The binder covers a surface of a cupin domain-containing protein from an unclassified Mesorhizobium, made up of several strands, the loops beside them and both ends of the chain. It is a 90-residue minibinder that faces this surface mainly with its second and third helices. All structures and binding outcomes here come from computation, and none from measurement.

Target sequence: MNLRKTAQTIRSNGATLWKTPQGSEAKLVASTSGRTMFEMWSWTIAPGDVHWSDAHSRGARELVSVLRGSLKVTVGSETMILQAGEAARLLTDQPHSYAAADDHAVAFSMAVLERSEET

Starting binder: MLSNEEKVEKIKEVLEELVKEVKELRKRKGKKVSPEFLQSLEFILDIFKEIDNLDEISDEKFEMLVNRLKFAGNPLAKEAYKKIEEILKQ

Folding the sequences together gives this model.
């Protein structure tokens, strides 16, 4: 991709890429890429909703930081509950899921690191 | 050479085909693609449907959306990304 860019700082408006009738939402806030892609996401998940994610590329990792509520994270067969103010590193090159851990909505930030499988 | 109007129309076609292919993949026994991934592709397609010319989308937003295809870990999405790259060279 040969786009002409000279700006040192570029504002991002983001894009919502997942949404439910219950009000759950995942917004890709900003990204940058080269051989490695970095993404920042903003999430809200309503109680009862689950976001199922396919395995990302080999070596993919995510960091999550819970802002409000409690997050239930499942990666492969492992489950972890994170309270507001807590964070975790996830090895997301396997199937994983996010859900509110209780009857309140959860809000969390996510950073994604993925490598290009170059040829 | 394609105009930026022609390029965006061809990109919409690639994305429409991708959505169709992923829907068919999900119907197969042993589904490997989440409904959430399909929805993300539908959102991307809808964003492109709201424009008629590549000049209507910032380079930053274009790259952000198209990189979802490149890094998805899905062969159909990677193929669609390559088709988009070829369109941009036209």
């Amino acid at each position: 991709m040969n786009l002409r860019k000279t700006a040192q700082t570029i504002r991002s408006n983001g894009a919502t890429l997942w949404k439910t009738p219950q009000g759950s939402e995942a917004k890709l806030v900003a990204s940058t890429s080269g051989r490695t892609m970095f993404e920042m996401w903003s999430w809200t998940i309503a109680p009862g909703d689950v976001h199922w994610s396919d395995a990302h590329s080999r070596g993919a990792r995510e960091l999550v930081s819970v802002l409000r509520g409690s997050l239930k994270v499942t990666v492969g067969s492992e489950t972890m509950i994170l309270q507001a103010g807590e964070a975790a590193r996830l090895l997301t090159d396997q199937p994983h899921s996010y859900a509110a851990a209780d009857d309140h909505a959860v809000a969390f930030s996510m950073a994604v690191l993925e490598r290009s499988e170059e040829t | 050479m394609l105009s930026n109007e022609e390029k965006v129309e061809k990109i919409k076609e690639v994305l429409e085909e991708l959505v169709k292919e992923v829907k068919e993949l999900r119907k197969r026994k042993g589904k490997k693609v989440s409904p959430e991934f399909l929805q993300s592709l539908e959102f991307i397609l809808d964003i492109f449907k709201e424009i008629d010319n590549l000049d209507e989308i910032s380079d930053e937003k274009f790259e952000m959306l198209v990189n979802r295809l490149k890094f998805a870990g899905n062969p159909l999405a990677k193929e669609a990304y390559k088709k988009i790259e070829e369109i941009l060279k036209q």

Each variant is built on, and compared with, the best design so far, called the incumbent. Residues belong to the binder unless marked as the target's.

The first variant changes I to L at position 44 and K to L at position 70, which graze target L17 and S116, respectively. The modeled complex suggests that the pair loosens binding, so the starting design stays. L44 has no steady contact, and L70 still grazes target S116. K82 gains a salt bridge to target E118, but S34 loses a hydrogen bond to target D54, which may contribute to the decline.

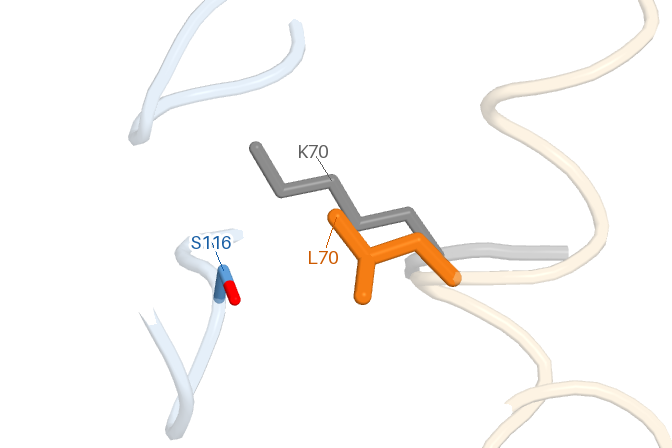
K to L at position 70 beside target S116, with the old side chain gray, the new one orange and target residues blue, as in all close-ups. Throughout, dashed lines are the polar contacts of just the one model drawn; the discussion ignores those that don't recur across predictions.

E to L at position 60 replaces a glutamate that lies against target I10 and S12 and hydrogen-bonds to the latter. Per the model, this probably leaves recognition of the target intact, and the incumbent stands. Leucine keeps the packing without the bond, while M64 gains contact with target S31. The bond appears dispensable when packing is preserved.

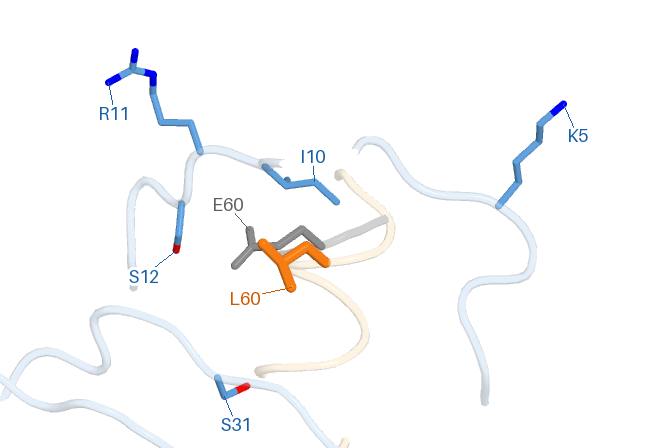
E to L at position 60, with target K5, I10, R11, S12 and S31.

F to Y at position 37 adds a hydroxyl to a ring at the edge of target D54. The predicted interaction gains strength, and this variant becomes the incumbent. Tyrosine is still only marginally in contact, and Y81 and L88 lose their packing on target M1, so the contacts do not explain the gain.

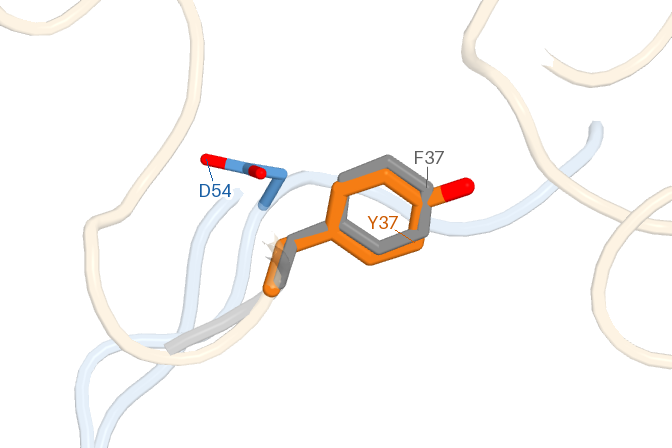
F to Y at position 37, near target D54.

The next variant combines V to A at position 33 with L to W at position 65, where the old residues brush target D54 and A15, respectively. It is predicted to be a much poorer binder than the incumbent and is dropped. No reliable bound arrangement emerges. Tryptophan may be too large for its site, but the two changes cannot be separated.

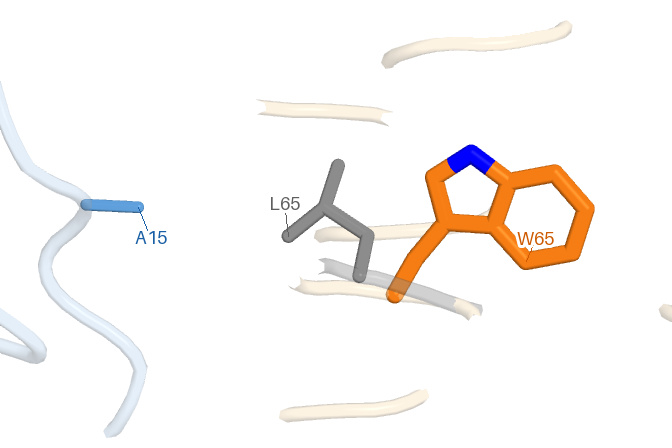
L to W at position 65, near target A15.

E to L at position 36 replaces a glutamate that rests against target W18, H51 and W52 and hydrogen-bonds to the target W52 backbone. The binder is expected to hold the target far more loosely, and the change is discarded. Leucine keeps those neighbors but cannot form the bond. S34 also loses a hydrogen bond to target D54, and S40 and F43 lose packing on target L17 and T16. The carboxylate probably helps to position this whole stretch.

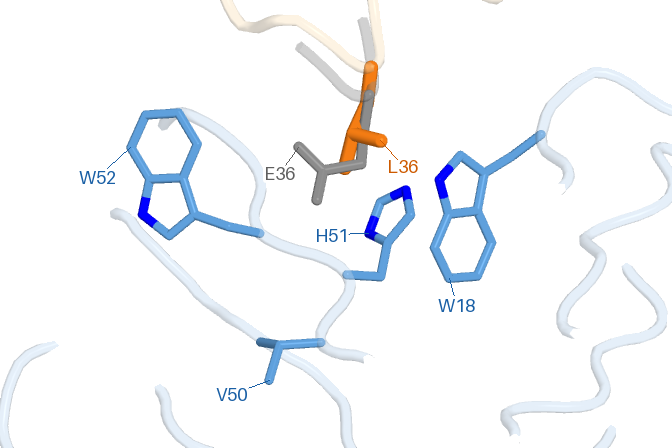
E to L at position 36, with target W18, V50, H51 and W52.

Another variant pairs E to L at position 36, again removing the bond to target W52, with I to R at position 47, a residue barely reaching target A15. Modeling suggests that this loosens binding sharply, leaving the incumbent in place. The binder has no dependable placement. Since L36 is damaging alone, little can be inferred about the arginine.

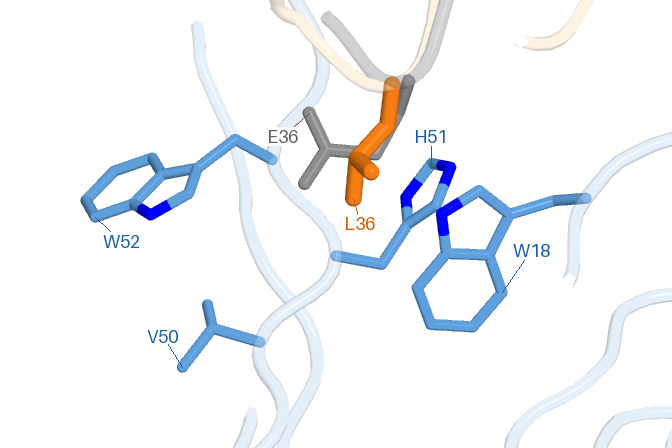
E to L at position 36, among target W18, V50, H51 and W52.

Y to N at position 37 comes with S to M at position 40. The tyrosine skirts target D54, while the serine packs against target L17 and shares a backbone hydrogen bond with it. Per the model, the pair probably impairs recognition, and it is not kept. N37 now bonds to target D54, and M40 retains only the packing. Hydrogen bonds from S34 to target D54 and from E36 to target W52 also disappear, so the new bond seems to come at the expense of established ones.

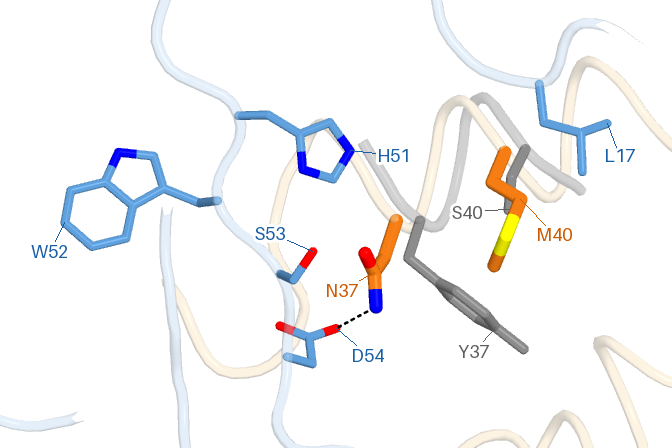
Y to N at position 37 and S to M at position 40, with target L17, W52 and D54.

The following variant changes Q to Y at position 39 and G to Y at position 73. The glutamine contacts target W18 and bonds to the target K19 backbone; the loop glycine has no stable contact. The computed interaction loses much of its strength, and the incumbent remains. Y39 keeps the packing but not the bond, Y73 reaches target S57 and E117, and R68 leaves target L28. Either the missing bond or a ring in place of a flexible glycine could be responsible.

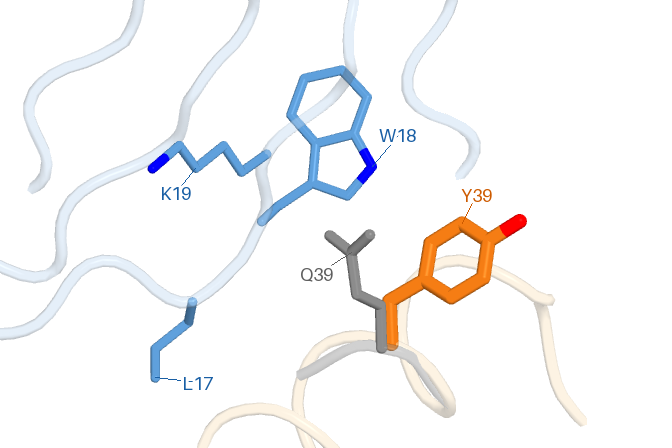
Q to Y at position 39, with target L17, W18 and K19.

E to M at position 36 removes the carboxylate bonded to target W52, while M to Y at position 64 replaces a residue nestled against target G14, L28 and A30. The result is predicted to be a far poorer binder and is set aside. M36 loses target W52 altogether, and Y64 keeps only target L28. The outcome fits a need for a polar group at 36, though the rigid ring at 64 may also fit badly.

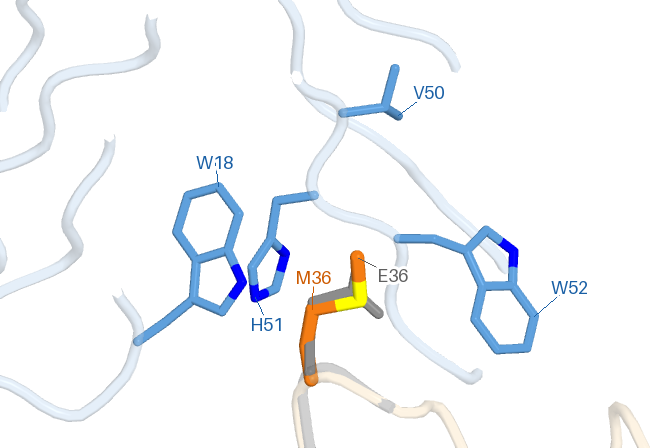
E to M at position 36, with target W18, V50, H51 and W52.

F to L at position 43 accompanies S to P at position 58. The phenylalanine spans target T16 through K19, and the loop serine has no lasting contact. The binder is expected to bind more tightly, and both changes are carried forward. L43 packs only on target L17, and P58 grazes target N13. A smaller side chain may seat the helix better, or proline may stiffen the loop ahead of the third helix.

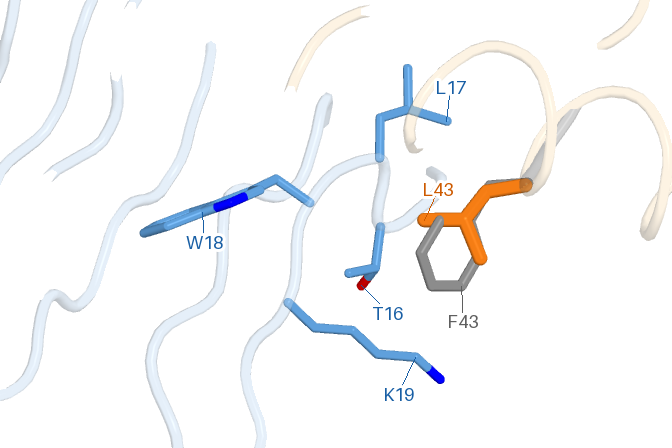
F to L at position 43, over target T16, L17, W18 and K19.

F to Y at position 62 is tested with R to Q at position 68. The phenylalanine touches target L3; the arginine lies against target L17, L28 and W41 and forms a salt bridge with target E39. Modeling suggests much looser binding, so neither change is kept. No well-defined complex is obtained. Glutamine lacks arginine's charge and reach, a plausible cause, although Y62 is not tested alone.

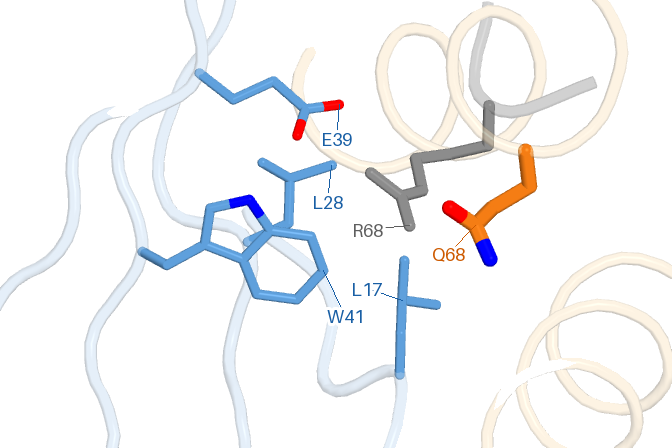
R to Q at position 68, with the variant laid onto the earlier design's pose beside target L17, L28, E39 and W41.

E to D at position 36 shortens the side chain bonded to target W52, and L to F at position 43 restores the ring where leucine meets target L17. Per the model, this probably impairs recognition, and the incumbent holds. D36 keeps the backbone bond and adds one to target W18, but stops packing on target W52. F43 regains its broad footprint, while D59 and F62 lose target L3. Either the shorter acid or the larger hydrophobe could account for the decline.

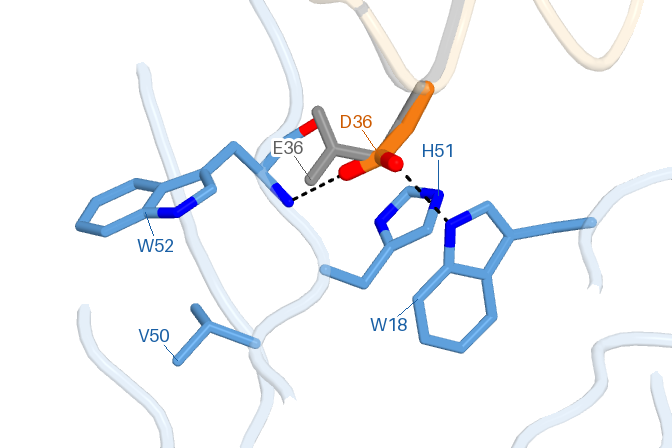
E to D at position 36, with target W18, V50, H51 and W52.

L to Y at position 65 enlarges a residue that lightly touches target A15 and L17. The predicted interaction is far weaker than the incumbent's, and the change is rejected. Tyrosine packs on target A15, but R68 loses its packing against target L28, E39 and W41. The ring probably displaces the nearby arginine, and similar crowding would fit the earlier tryptophan result.

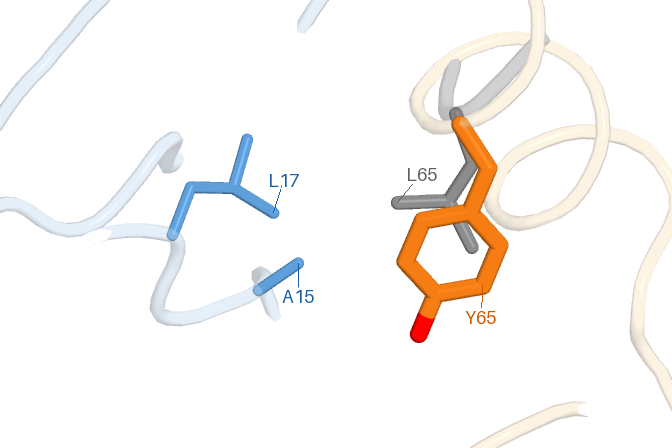
L to Y at position 65, with target A15 and L17.

K to R at position 70 is combined with K to M at position 78. The first lysine brushes target G34, and the second forms a salt bridge with target E117. Binding is predicted to be essentially unchanged, so the incumbent stays. R70 hydrogen-bonds to the target G34 backbone, and M78 trades the bridge for packing on target E118. These contacts may offset each other or simply matter little.

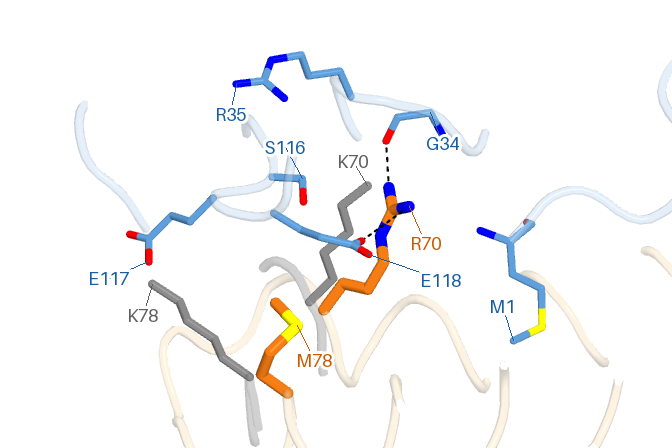
K to R at position 70 and K to M at position 78, with target G34, E117 and E118.

N to L at position 67 comes with F to N at position 71. The asparagine grazes target S33 and M37, while the ring packs against target M37, E114, R115 and S116. The binder is expected to bind more loosely, and the pair is dropped. L67 packs on target S33, but N71 barely reaches the ring's former partners, and the links from E60 to target S12 and K78 to target E117 are lost. The vacated ring site is a likely, though unisolated, cause.

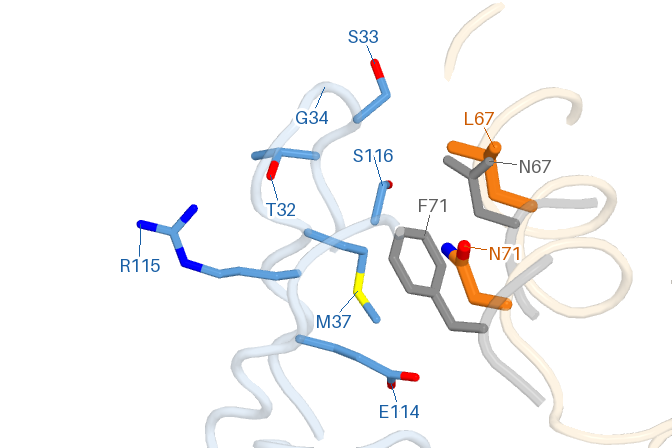
N to L at position 67 and F to N at position 71, with target S33, M37, E114, R115 and S116.

K to A at position 70 trims the lysine that brushes target G34. The modeled complex suggests no real change in binding, and the incumbent is retained. Alanine makes no steady contact, while E63 and N67 pick up target M1. The lysine appears to contribute little.

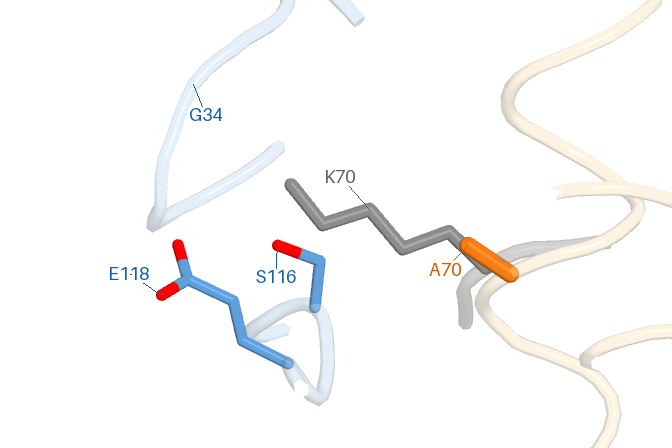
K to A at position 70, with target G34, S116 and E118.

P to K at position 35 is paired with I to V at position 44. The proline has no persistent contact, and the isoleucine grazes target L17. Per the model, the pair probably enhances recognition, and it becomes the incumbent. K35 and V44 engage the target no more than their predecessors, and R68 loses packing on target E39. The contacts leave the gain unexplained; the second helix may settle differently.

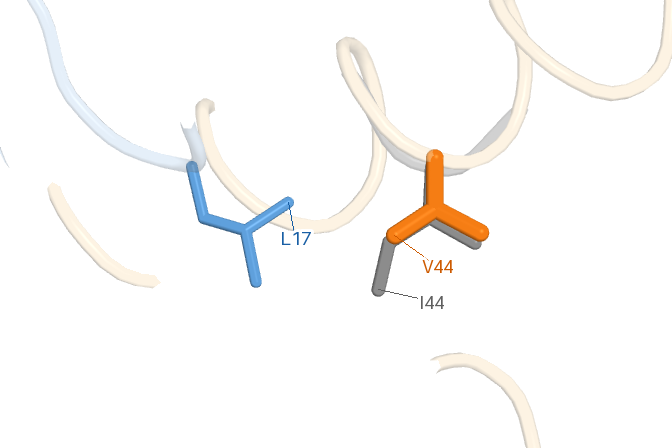
I to V at position 44, beside target L17.

E to K at position 36 reverses the charge of the residue bonded to target W52, and F to R at position 71 replaces the ring lying against target R35 through M37 and E114 through S116. The computed interaction weakens greatly, and the variant is discarded. K36 retains only target W18, and S34 loses its bonds to target D54. R71 keeps target M37 and forms a salt bridge with target E39, which apparently cannot make up for the losses at both sites.

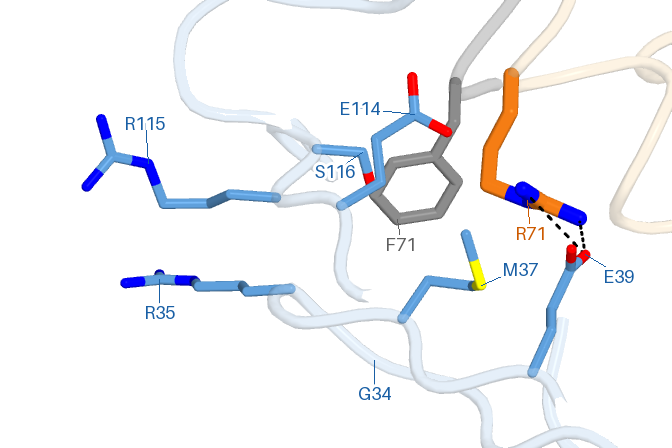
F to R at position 71, with target R35, M37, E39, E114, R115 and S116.

The best design overall carries K35, Y37, L43, V44 and P58. It has a confidently modeled interface and is predicted to bind far better than the start.

Final binder: MLSNEEKVEKIKEVLEELVKEVKELRKRKGKKVSKEYLQSLELVLDIFKEIDNLDEIPDEKFEMLVNRLKFAGNPLAKEAYKKIEEILKQ

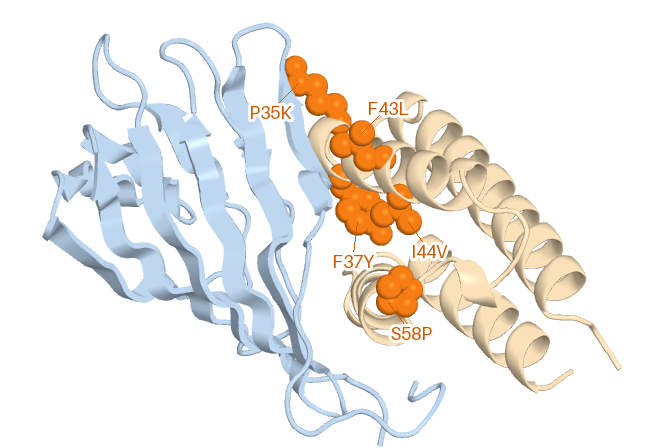
The final complex, with the target pale blue, the binder pale orange and side chains that differ from the start as orange spheres.

For this target, the predictions favor glutamate at 36, bonded to the target W52 backbone, with S34 holding target D54. They also support keeping small S40 against target L17, polar Q39 at the target K19 backbone, flexible M64 on target L28, R68 paired with target E39 and aromatic F71 on target M37, though these are changed only in pairs. The predicted gains come with tyrosine at 37, leucine at 43 together with proline at 58, and lysine at 35 together with valine at 44, none of which adds direct packing. Positions 60 and 70 appear tolerant. The predictions argue against hydrophobic or positive side chains at 36, large aromatics at 65, and new contacts gained at the cost of the hydrogen bonds to target W52 and D54.